A phenylalanine in a loop is the landmark of this site on a bacterial TfoX N-terminal domain-containing protein. The starting binder, a nanobody, surrounds its ring with side chains from CDR1, CDR3 and the framework.

Target sequence: MPYNKEIEDRIDALIRTWPNIDKKKMFGGICYLINGNMCFGIWKDYLIVRASVETTGKKLQEKHVKPFDITGKPMKGWFMVEQEGWRTPEDLGVWLTIGKDFALTLPEK

Starting binder: QVQLQESGGGLVQAGGSLRLSCAASGNIDDDPAMGWYRQAPGKEREFVAAILVGDDTFYADSVKGRFTISRDNAKNTVYLQMNSLKPEDTAVYYCASLFGDYWGQGTQVTVSS

A model of the two together, with the target as the first chain:
């Protein structure tokens, strides 16, 4: 399994009423976009979240938050969250909203 | 499952250009998120460029302004346009999926002075 489908089902349940959101499968993951800008995704058992550089710096201090370093070094404005960081639907929804709000600040693609 | 095949490497004079291609084949689902890496003799593999599903791009500082990553989703192919090449760019260049464990076999780029 390239990624955990249970995570996908949980995300989809929370965002089903969100407008202008697209979902694209990738090799080894899944990506969610708002107006053509990636906002969050799934890689293995991690939730990937996009945010401002400032928000990312703050969130990296929290438990269960790790740098998103798929390129071999941390990507500024991106982080990933272990499952313990979003066990409840409420906690998951907070992370998804962070990614949504940041993506909505970007020019539509 | 998925096969990645690089092409376009070769010998070029400093200041010259090359375009690398990475064709993906096999059980392909959607637009890939892809990267280029390189490895010079005796050195560790290093990140060069990446393109995400939304077409956001990222570059190593050493190649910014000289290299451009792009893709043609209809052909499942990612490109690396390398301009203003320097001898320091000499390496084996690898194409890889960013989120998966798929790697190409590599293509040699040699930049002579």
């Amino acid at each position: 399994m390239p990624y955990n489908k249970e995570i996908e089902d949980r995300i989809d349940a929370l965002i089903r009423t969100w407008p202008n959101i697209d979902k694209k499968k990738m090799f080894g993951g899944i990506c969610y976009l708002i107006n053509g800008n990636m906002c969050f995704g799934i890689w293995k058992d991690y939730l990937i979240v996009r945010a401002s550089v400032e928000t990312t710096g703050k969130k990296l201090q929290e438990k269960h938050v790790k740098p998103f370093d798929i390129t071999g070094k941390p990507m500024k404005g991106w982080f990933m969250v272990e499952q313990e960081g979003w066990r409840t639907p409420e906690d998951l929804g907070v992370w998804l909203t962070i990614g949504k709000d940041f993506a909505l600040t970007l020019p539509e693609k | 499952q998925v096969q990645l095949q690089e092409s376009g490497g070769g010998l070029v004079q400093a200041g010259g250009s090359l375009r690398l291609s990475c064709a993906a084949s096999g059980n392909i689902d959607d637009d890939p998120a892809m990267g280029w890496y390189r490895q010079a003799p005796g050195k560790e593999r290093e990140f060069v460029a990446a393109i995400l599903v939304g077409d956001d791009t990222f570059y190593a500082d050493s190649v910014k302004g000289r290299f451009t990553i792009s893709r043609d989703n209809a052909k499942n192919t990612v490109y690396l346009q390398m301009n203003s090449l320097k001898p320091e760019d000499t390496a084996v260049y690898y194409c890889a999926s960013l989120f998966g464990d798929y790697w190409g076999q590599g293509t040699q780029v040699t930049v002579s002075s």

All structures and binding effects here come from computation, not measurement. Residues are numbered sequentially along each chain, without an antibody scheme, making that landmark target Phe27. Each design edits the baseline, the best binder so far.

## Design 1: position 58

The edit is Phe58 to Tyr, in CDR2, where the ring rests against target Met75 and Trp78. The change seems to help predicted binding and enters the baseline. Tyrosine keeps the Met75 contact and hydrogen-bonds to Trp78, so its hydroxyl probably adds a polar link while the ring still packs.

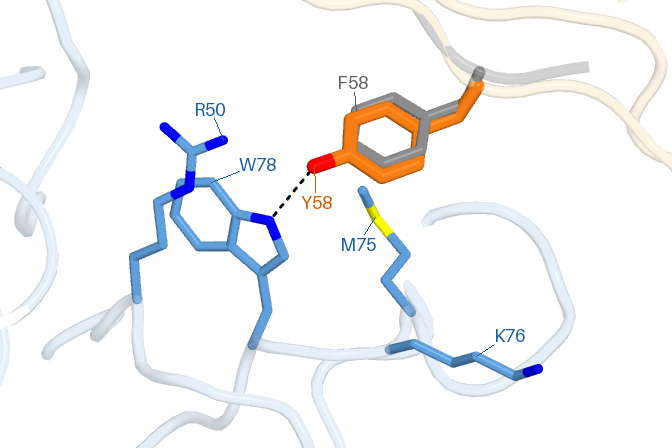
Phe58 to Tyr near target Met75 and Trp78, with the old side chain gray, the new one orange and target residues blue. Dashes in these pictures mark polar contacts in a single prediction; a bond that most other predictions lack is treated as absent in the text.

## Design 2: position 56

Asp56 to Ser replaces a CDR2 carboxylate that forms salt bridges with target Arg50 and Lys109. Introducing it lowers predicted affinity, so Asp56 stays. No reliable pose emerges, but losing the charge between two basic residues is the likely cost.

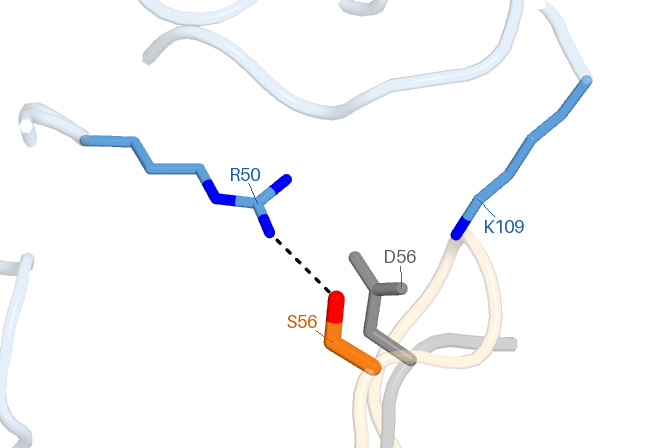
Asp56 to Ser beside target Arg50 and Lys109.

## Design 3: positions 53 and 99

Val53 to Tyr in CDR2 comes with Phe99 to Tyr in CDR3. The valine touches target Lys24, Met26, Cys31 and Leu33; the phenylalanine, target Met26, Trp43, Phe68 and Ile70. The variant is computed to be strongly affinity-reducing and is dropped. Its placement is uncertain. Extra bulk or a buried hydroxyl may suit these largely nonpolar patches poorly, but neither edit is isolated.

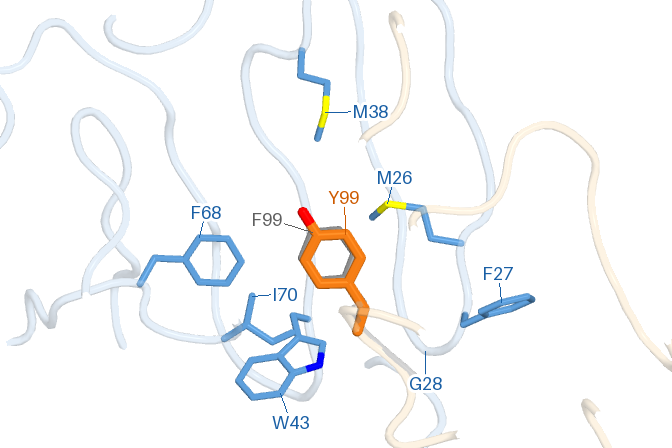
Phe99 to Tyr among target Met26, Trp43, Phe68 and Ile70.

## Design 4: position 29

Asp29 to Val alters a CDR1 residue that grazes target Lys25. The change appears to help modelled binding and is kept. Valine has no steady partner, but binder Pro32 now meets target Cys31 and binder Leu98 meets target Thr71, while binder Gly100 loses its backbone hydrogen bond to target Phe27. The benefit may be indirect, through loop shape.

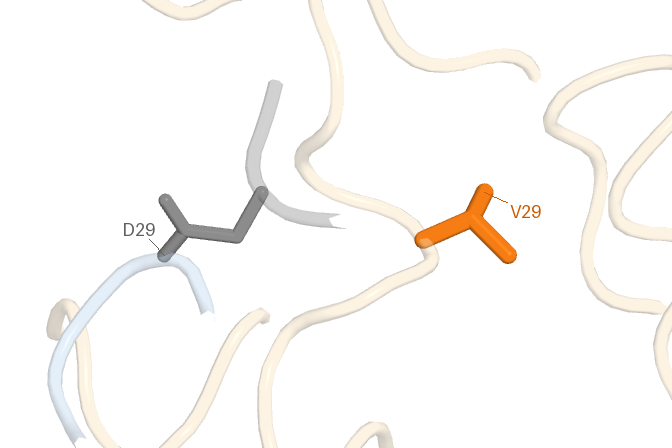
Asp29 to Val, with the old binder overlaid on the new pose and no target residue close enough to draw.

## Design 5: positions 28 and 98

Ile28 to Thr changes a CDR1 contact with target Phe27, and Leu98 to Gly a CDR3 contact with target Ile70 and Thr71. Introducing both sharply lowers predicted affinity, and the baseline stands. Thr28 has no stable contact and Gly98 only brushes target Trp43. Lost nonpolar packing probably outweighs a new salt bridge from binder Asp101 to target Lys44.

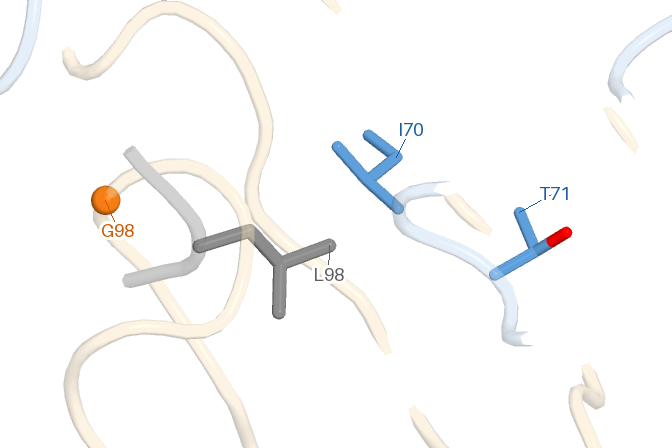
Leu98 to Gly beside target Ile70 and Thr71.

## Design 6: positions 27, 54, 58 and 98

The edits are Asn27 to Asp, Gly54 to Ala, Tyr58 to Met and Leu98 to Tyr. In order, the old residues skim target Phe27, hydrogen-bond through the backbone to target Lys109, engage target Met75 and Trp78, and lean on target Ile70 and Thr71. The combination is predicted to be strongly affinity-reducing and is discarded. Without a dependable pose, the loss cannot be apportioned, though methionine lacks the hydroxyl favored earlier at 58.

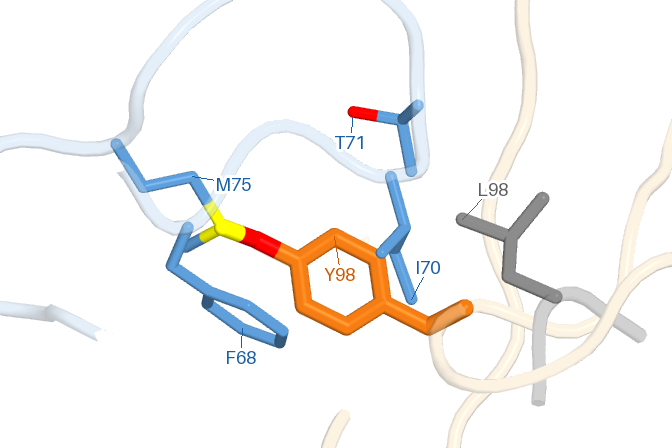
Leu98 to Tyr near target Phe68, Ile70, Thr71 and Met75.

## Design 7: position 98

Leu98 to Met changes only the residue lying against target Ile70 and Thr71. It seems to hurt predicted binding badly, so leucine remains. No trustworthy pose explains why; in this baseline, a branched side chain may fit better than a flexible one.

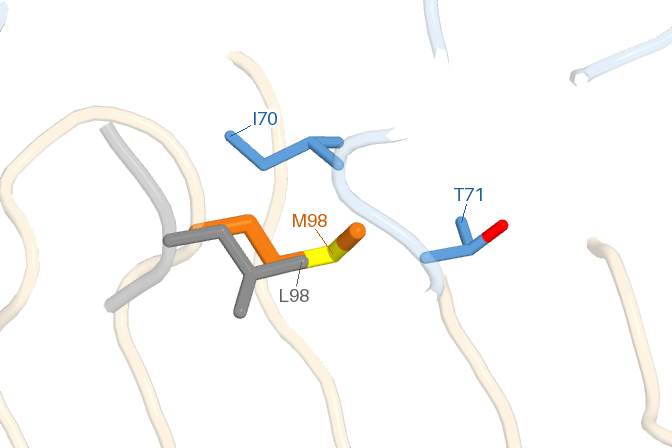
Leu98 to Met beside target Ile70 and Thr71.

## Design 8: position 31

Asp31 to Tyr enlarges a CDR1 residue in light contact with target Met26 and Phe27. Introducing it greatly lowers computed affinity, and Asp31 stays. Tyrosine settles against target Phe27, but binder Pro32 leaves target Cys31 and binder Leu52 leaves target Met75. The ring may gain its contact by displacing others.

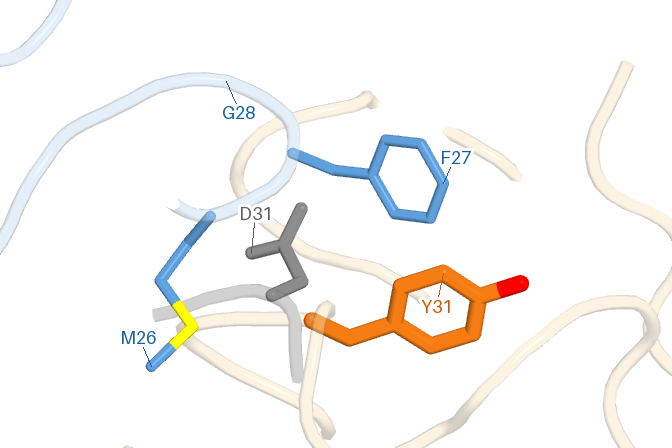
Asp31 to Tyr near target Met26, Phe27 and Gly28.

## Design 9: position 56

Asp56 to Asn puts an amide in place of the acid paired with target Arg50 and Lys109. The variant is predicted to be strongly affinity-reducing and is set aside. The pose is unresolved, but asparagine nearly matches aspartate in shape, which points to charge as the requirement.

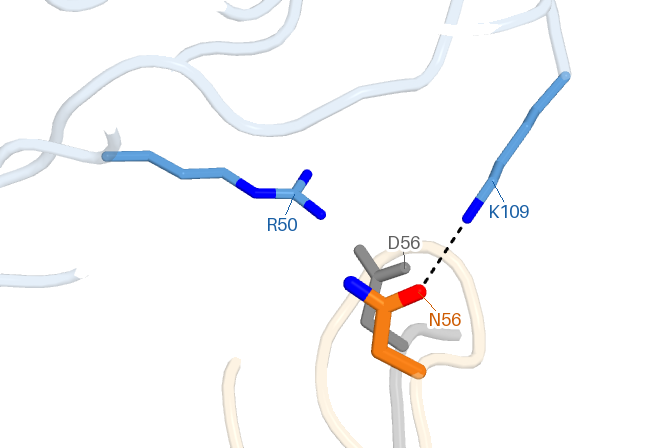
Asp56 to Asn beside target Arg50 and Lys109.

## Design 10: positions 28 and 32

Ile28 to Leu and Pro32 to Asp both fall in CDR1. The isoleucine contacts target Phe27; the proline, target Met26, Gly29 and Cys31. Together they seem to do little to predicted binding, leaving the baseline unchanged. Leu28 only skims target Phe27 while Asp32 lies against it, so gains and losses may cancel.

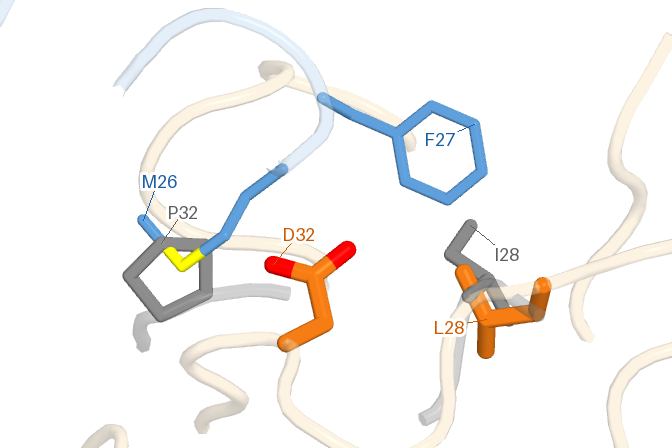
Pro32 to Asp and Ile28 to Leu near target Met26 and Phe27, with the old binder overlaid on the new pose.

## Design 11: positions 27 and 100

Asn27 to Lys in CDR1 accompanies Gly100 to Gln in CDR3. Both old residues graze target Phe27, and the glycine also target Gly28. Introducing the pair raises predicted affinity, and both carry forward. Lys27 remains peripheral, whereas Gln100 packs against target Phe27 and hydrogen-bonds to its backbone. That could explain the gain, although neither edit is tested alone.

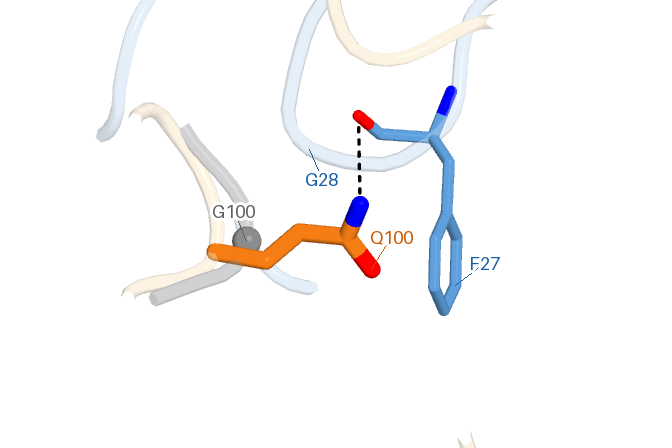
Gly100 to Gln beside target Phe27 and Gly28.

## Design 12: positions 52, 53 and 56

CDR2 takes Leu52 to Ile, Val53 to Ile and Asp56 to Arg. The leucine touches target Met75 and Trp78; the valine, target Met26, Cys31, Leu33 and Met38; the aspartate, target Arg50 and Lys109. The variant is modelled as strongly affinity-reducing and is dropped. No clear pose results. Arginine facing two positive charges is a plausible cause, but either isoleucine may contribute.

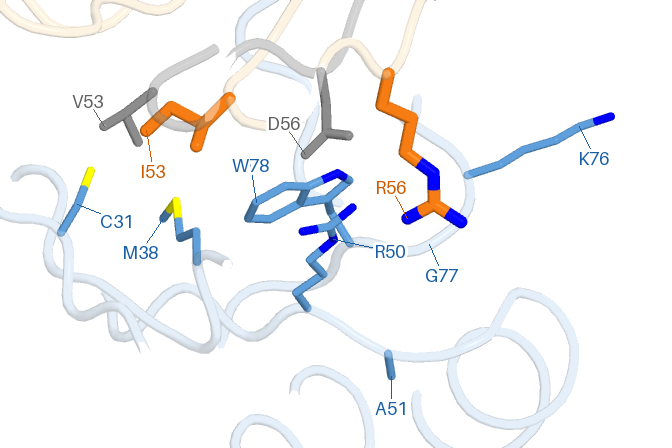
Val53 to Ile and Asp56 to Arg near target Cys31, Met38, Arg50 and Trp78.

## Design 13: positions 32, 33, 53 and 100

The edits are Pro32 to Phe, Ala33 to Ser, Val53 to Pro and Gln100 to Arg. Pro32 and Val53 share target Met26 and Cys31, with the valine also reaching target Leu33 and Met38. Ala33 has no steady partner, and Gln100 holds target Phe27. The set seems to help predicted binding and becomes the baseline.

The pose shifts. Phe32 meets target Phe27, Ser33 brushes target Met26, Pro53 keeps the valine's partners except Leu33, and Arg100 hydrogen-bonds to the backbone of target Asp69. Binder Val29 now reaches target Lys25 and Met26, while binder Tyr37 leaves target Thr71. The gain may reflect this reseating as a whole.

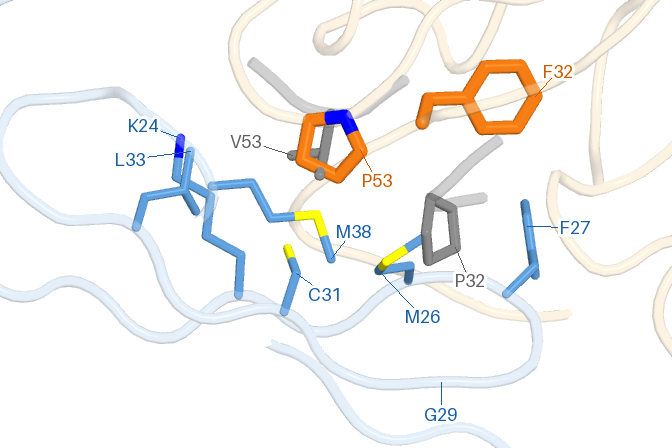
Val53 to Pro and Pro32 to Phe near target Met26, Phe27, Cys31 and Met38.

## Design 14: positions 27, 32 and 98

Lys27 to Asn and Phe32 to Pro revert two residues resting on target Phe27, while Leu98 to Met alters one now touching target Met26 and Ile70. Introducing them raises computed affinity, and all are kept. Pro32 still packs against target Phe27, Asn27 grazes it, and Met98 reaches target Met26, Phe68 and Trp78. Methionine fared badly in design 7, so the shifted pose or the accompanying edits probably accommodate it.

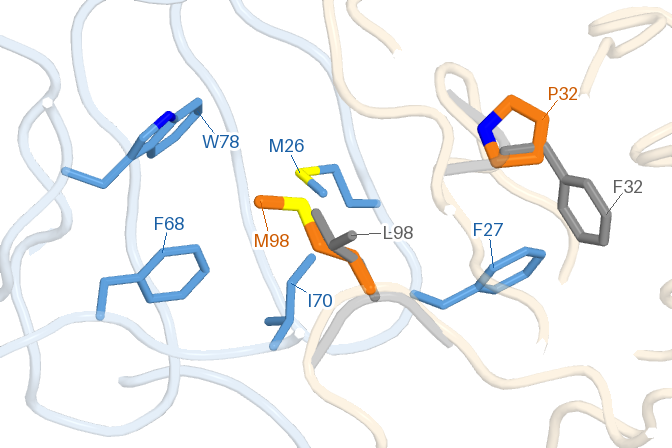
Leu98 to Met and Phe32 to Pro among target Met26, Phe27, Phe68, Ile70 and Trp78.

## Design 15: position 33

Ser33 to Trp enlarges a CDR1 residue just within reach of target Met26 and Phe27. The variant is predicted to be strongly affinity-reducing, so serine stays. Tryptophan presses on target Met26, but binder Asp31 loses target Met26 and Cys31, and binder Leu52 loses target Ile70. Although CDR3 gains contact with Ile70, the bulky ring likely crowds its neighbors.

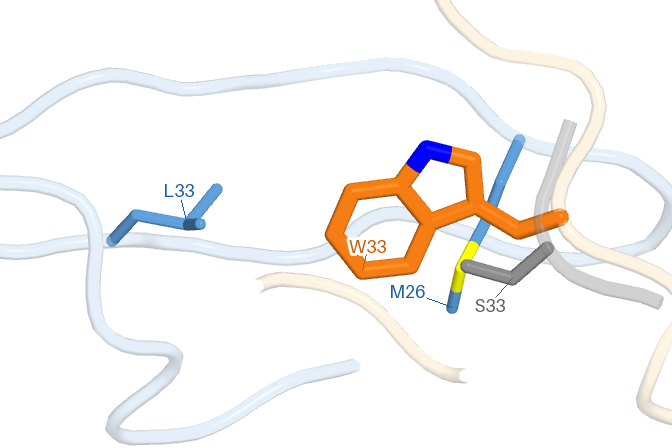
Ser33 to Trp beside target Met26 and Leu33.

## Design 16: position 31

Asp31 to Asn neutralizes a residue that now lies against target Lys24, Met26 and Cys31 and shares a backbone hydrogen bond with target Lys25. The change seems to hurt modelled binding and is not kept. Only the backbone bond survives. Attraction to target Lys24 may help seat the aspartate.

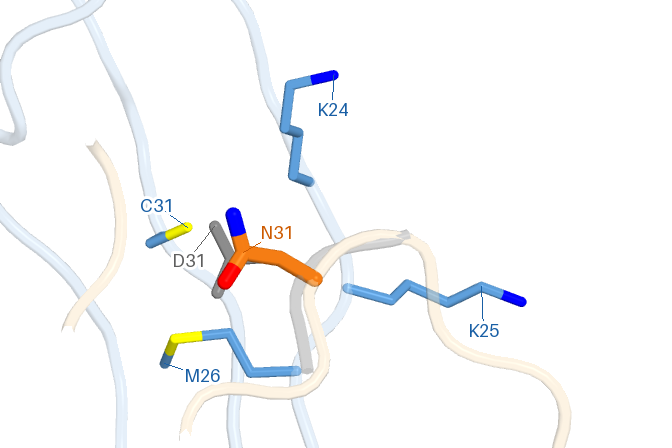
Asp31 to Asn near target Lys24, Lys25, Met26 and Cys31.

## Design 17: position 53

Pro53 to Val reverts the CDR2 residue covering target Met26, Cys31 and Met38. Introducing it sharply lowers predicted affinity, so proline remains. Valine additionally reaches target Lys24 and Leu33, yet binder Asp31 loses target Met26 and Cys31. In this pose, proline's compact, rigid ring probably lets CDR1 and CDR2 fit together.

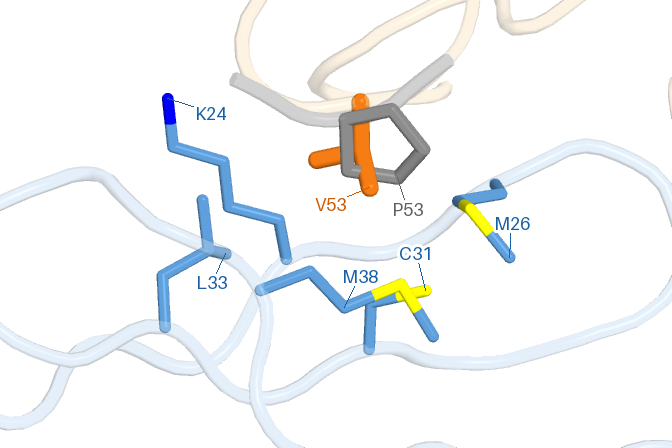
Pro53 to Val among target Lys24, Met26, Cys31, Leu33 and Met38.

## What the predictions favor

The best binder is design 14, predicted to bind far better than the start, with a confidently modelled interface. It carries Asp29 to Val, Ala33 to Ser, Val53 to Pro, Phe58 to Tyr, Leu98 to Met and Gly100 to Arg.

Final binder: QVQLQESGGGLVQAGGSLRLSCAASGNIVDDPSMGWYRQAPGKEREFVAAILPGDDTYYADSVKGRFTISRDNAKNTVYLQMNSLKPEDTAVYYCASMFRDYWGQGTQVTVSS

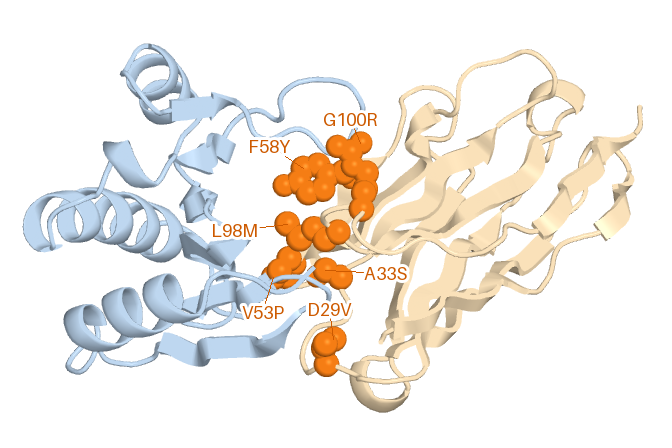
The final complex, with the target pale blue, the binder pale orange and side chains that differ from the start as orange spheres.

The predictions favor a largely nonpolar center. Binder Val2, Val29, Pro32, Met34 and Tyr102 help enclose target Phe27, and a compact Pro53 covers target Met26, Cys31 and Met38. Between them, hydrophobic Met98 and Phe99 meet target Trp43, Phe68 and Trp78, though the choice of leucine or methionine at 98 appears to depend on context.

Around that center, they favor specific polar groups: an acid at binder position 56 for target Arg50 and Lys109, an aspartate at 31 beside target Lys24, and a tyrosine at 58 to hydrogen-bond with target Trp78. They argue against neutralizing either acid, placing large aromatics at 31 or 33, and restoring valine at 53 in the final pose. Less certainly, because those edits came in groups, they also disfavor glycine at 98 and tyrosine at 53, 98 or 99.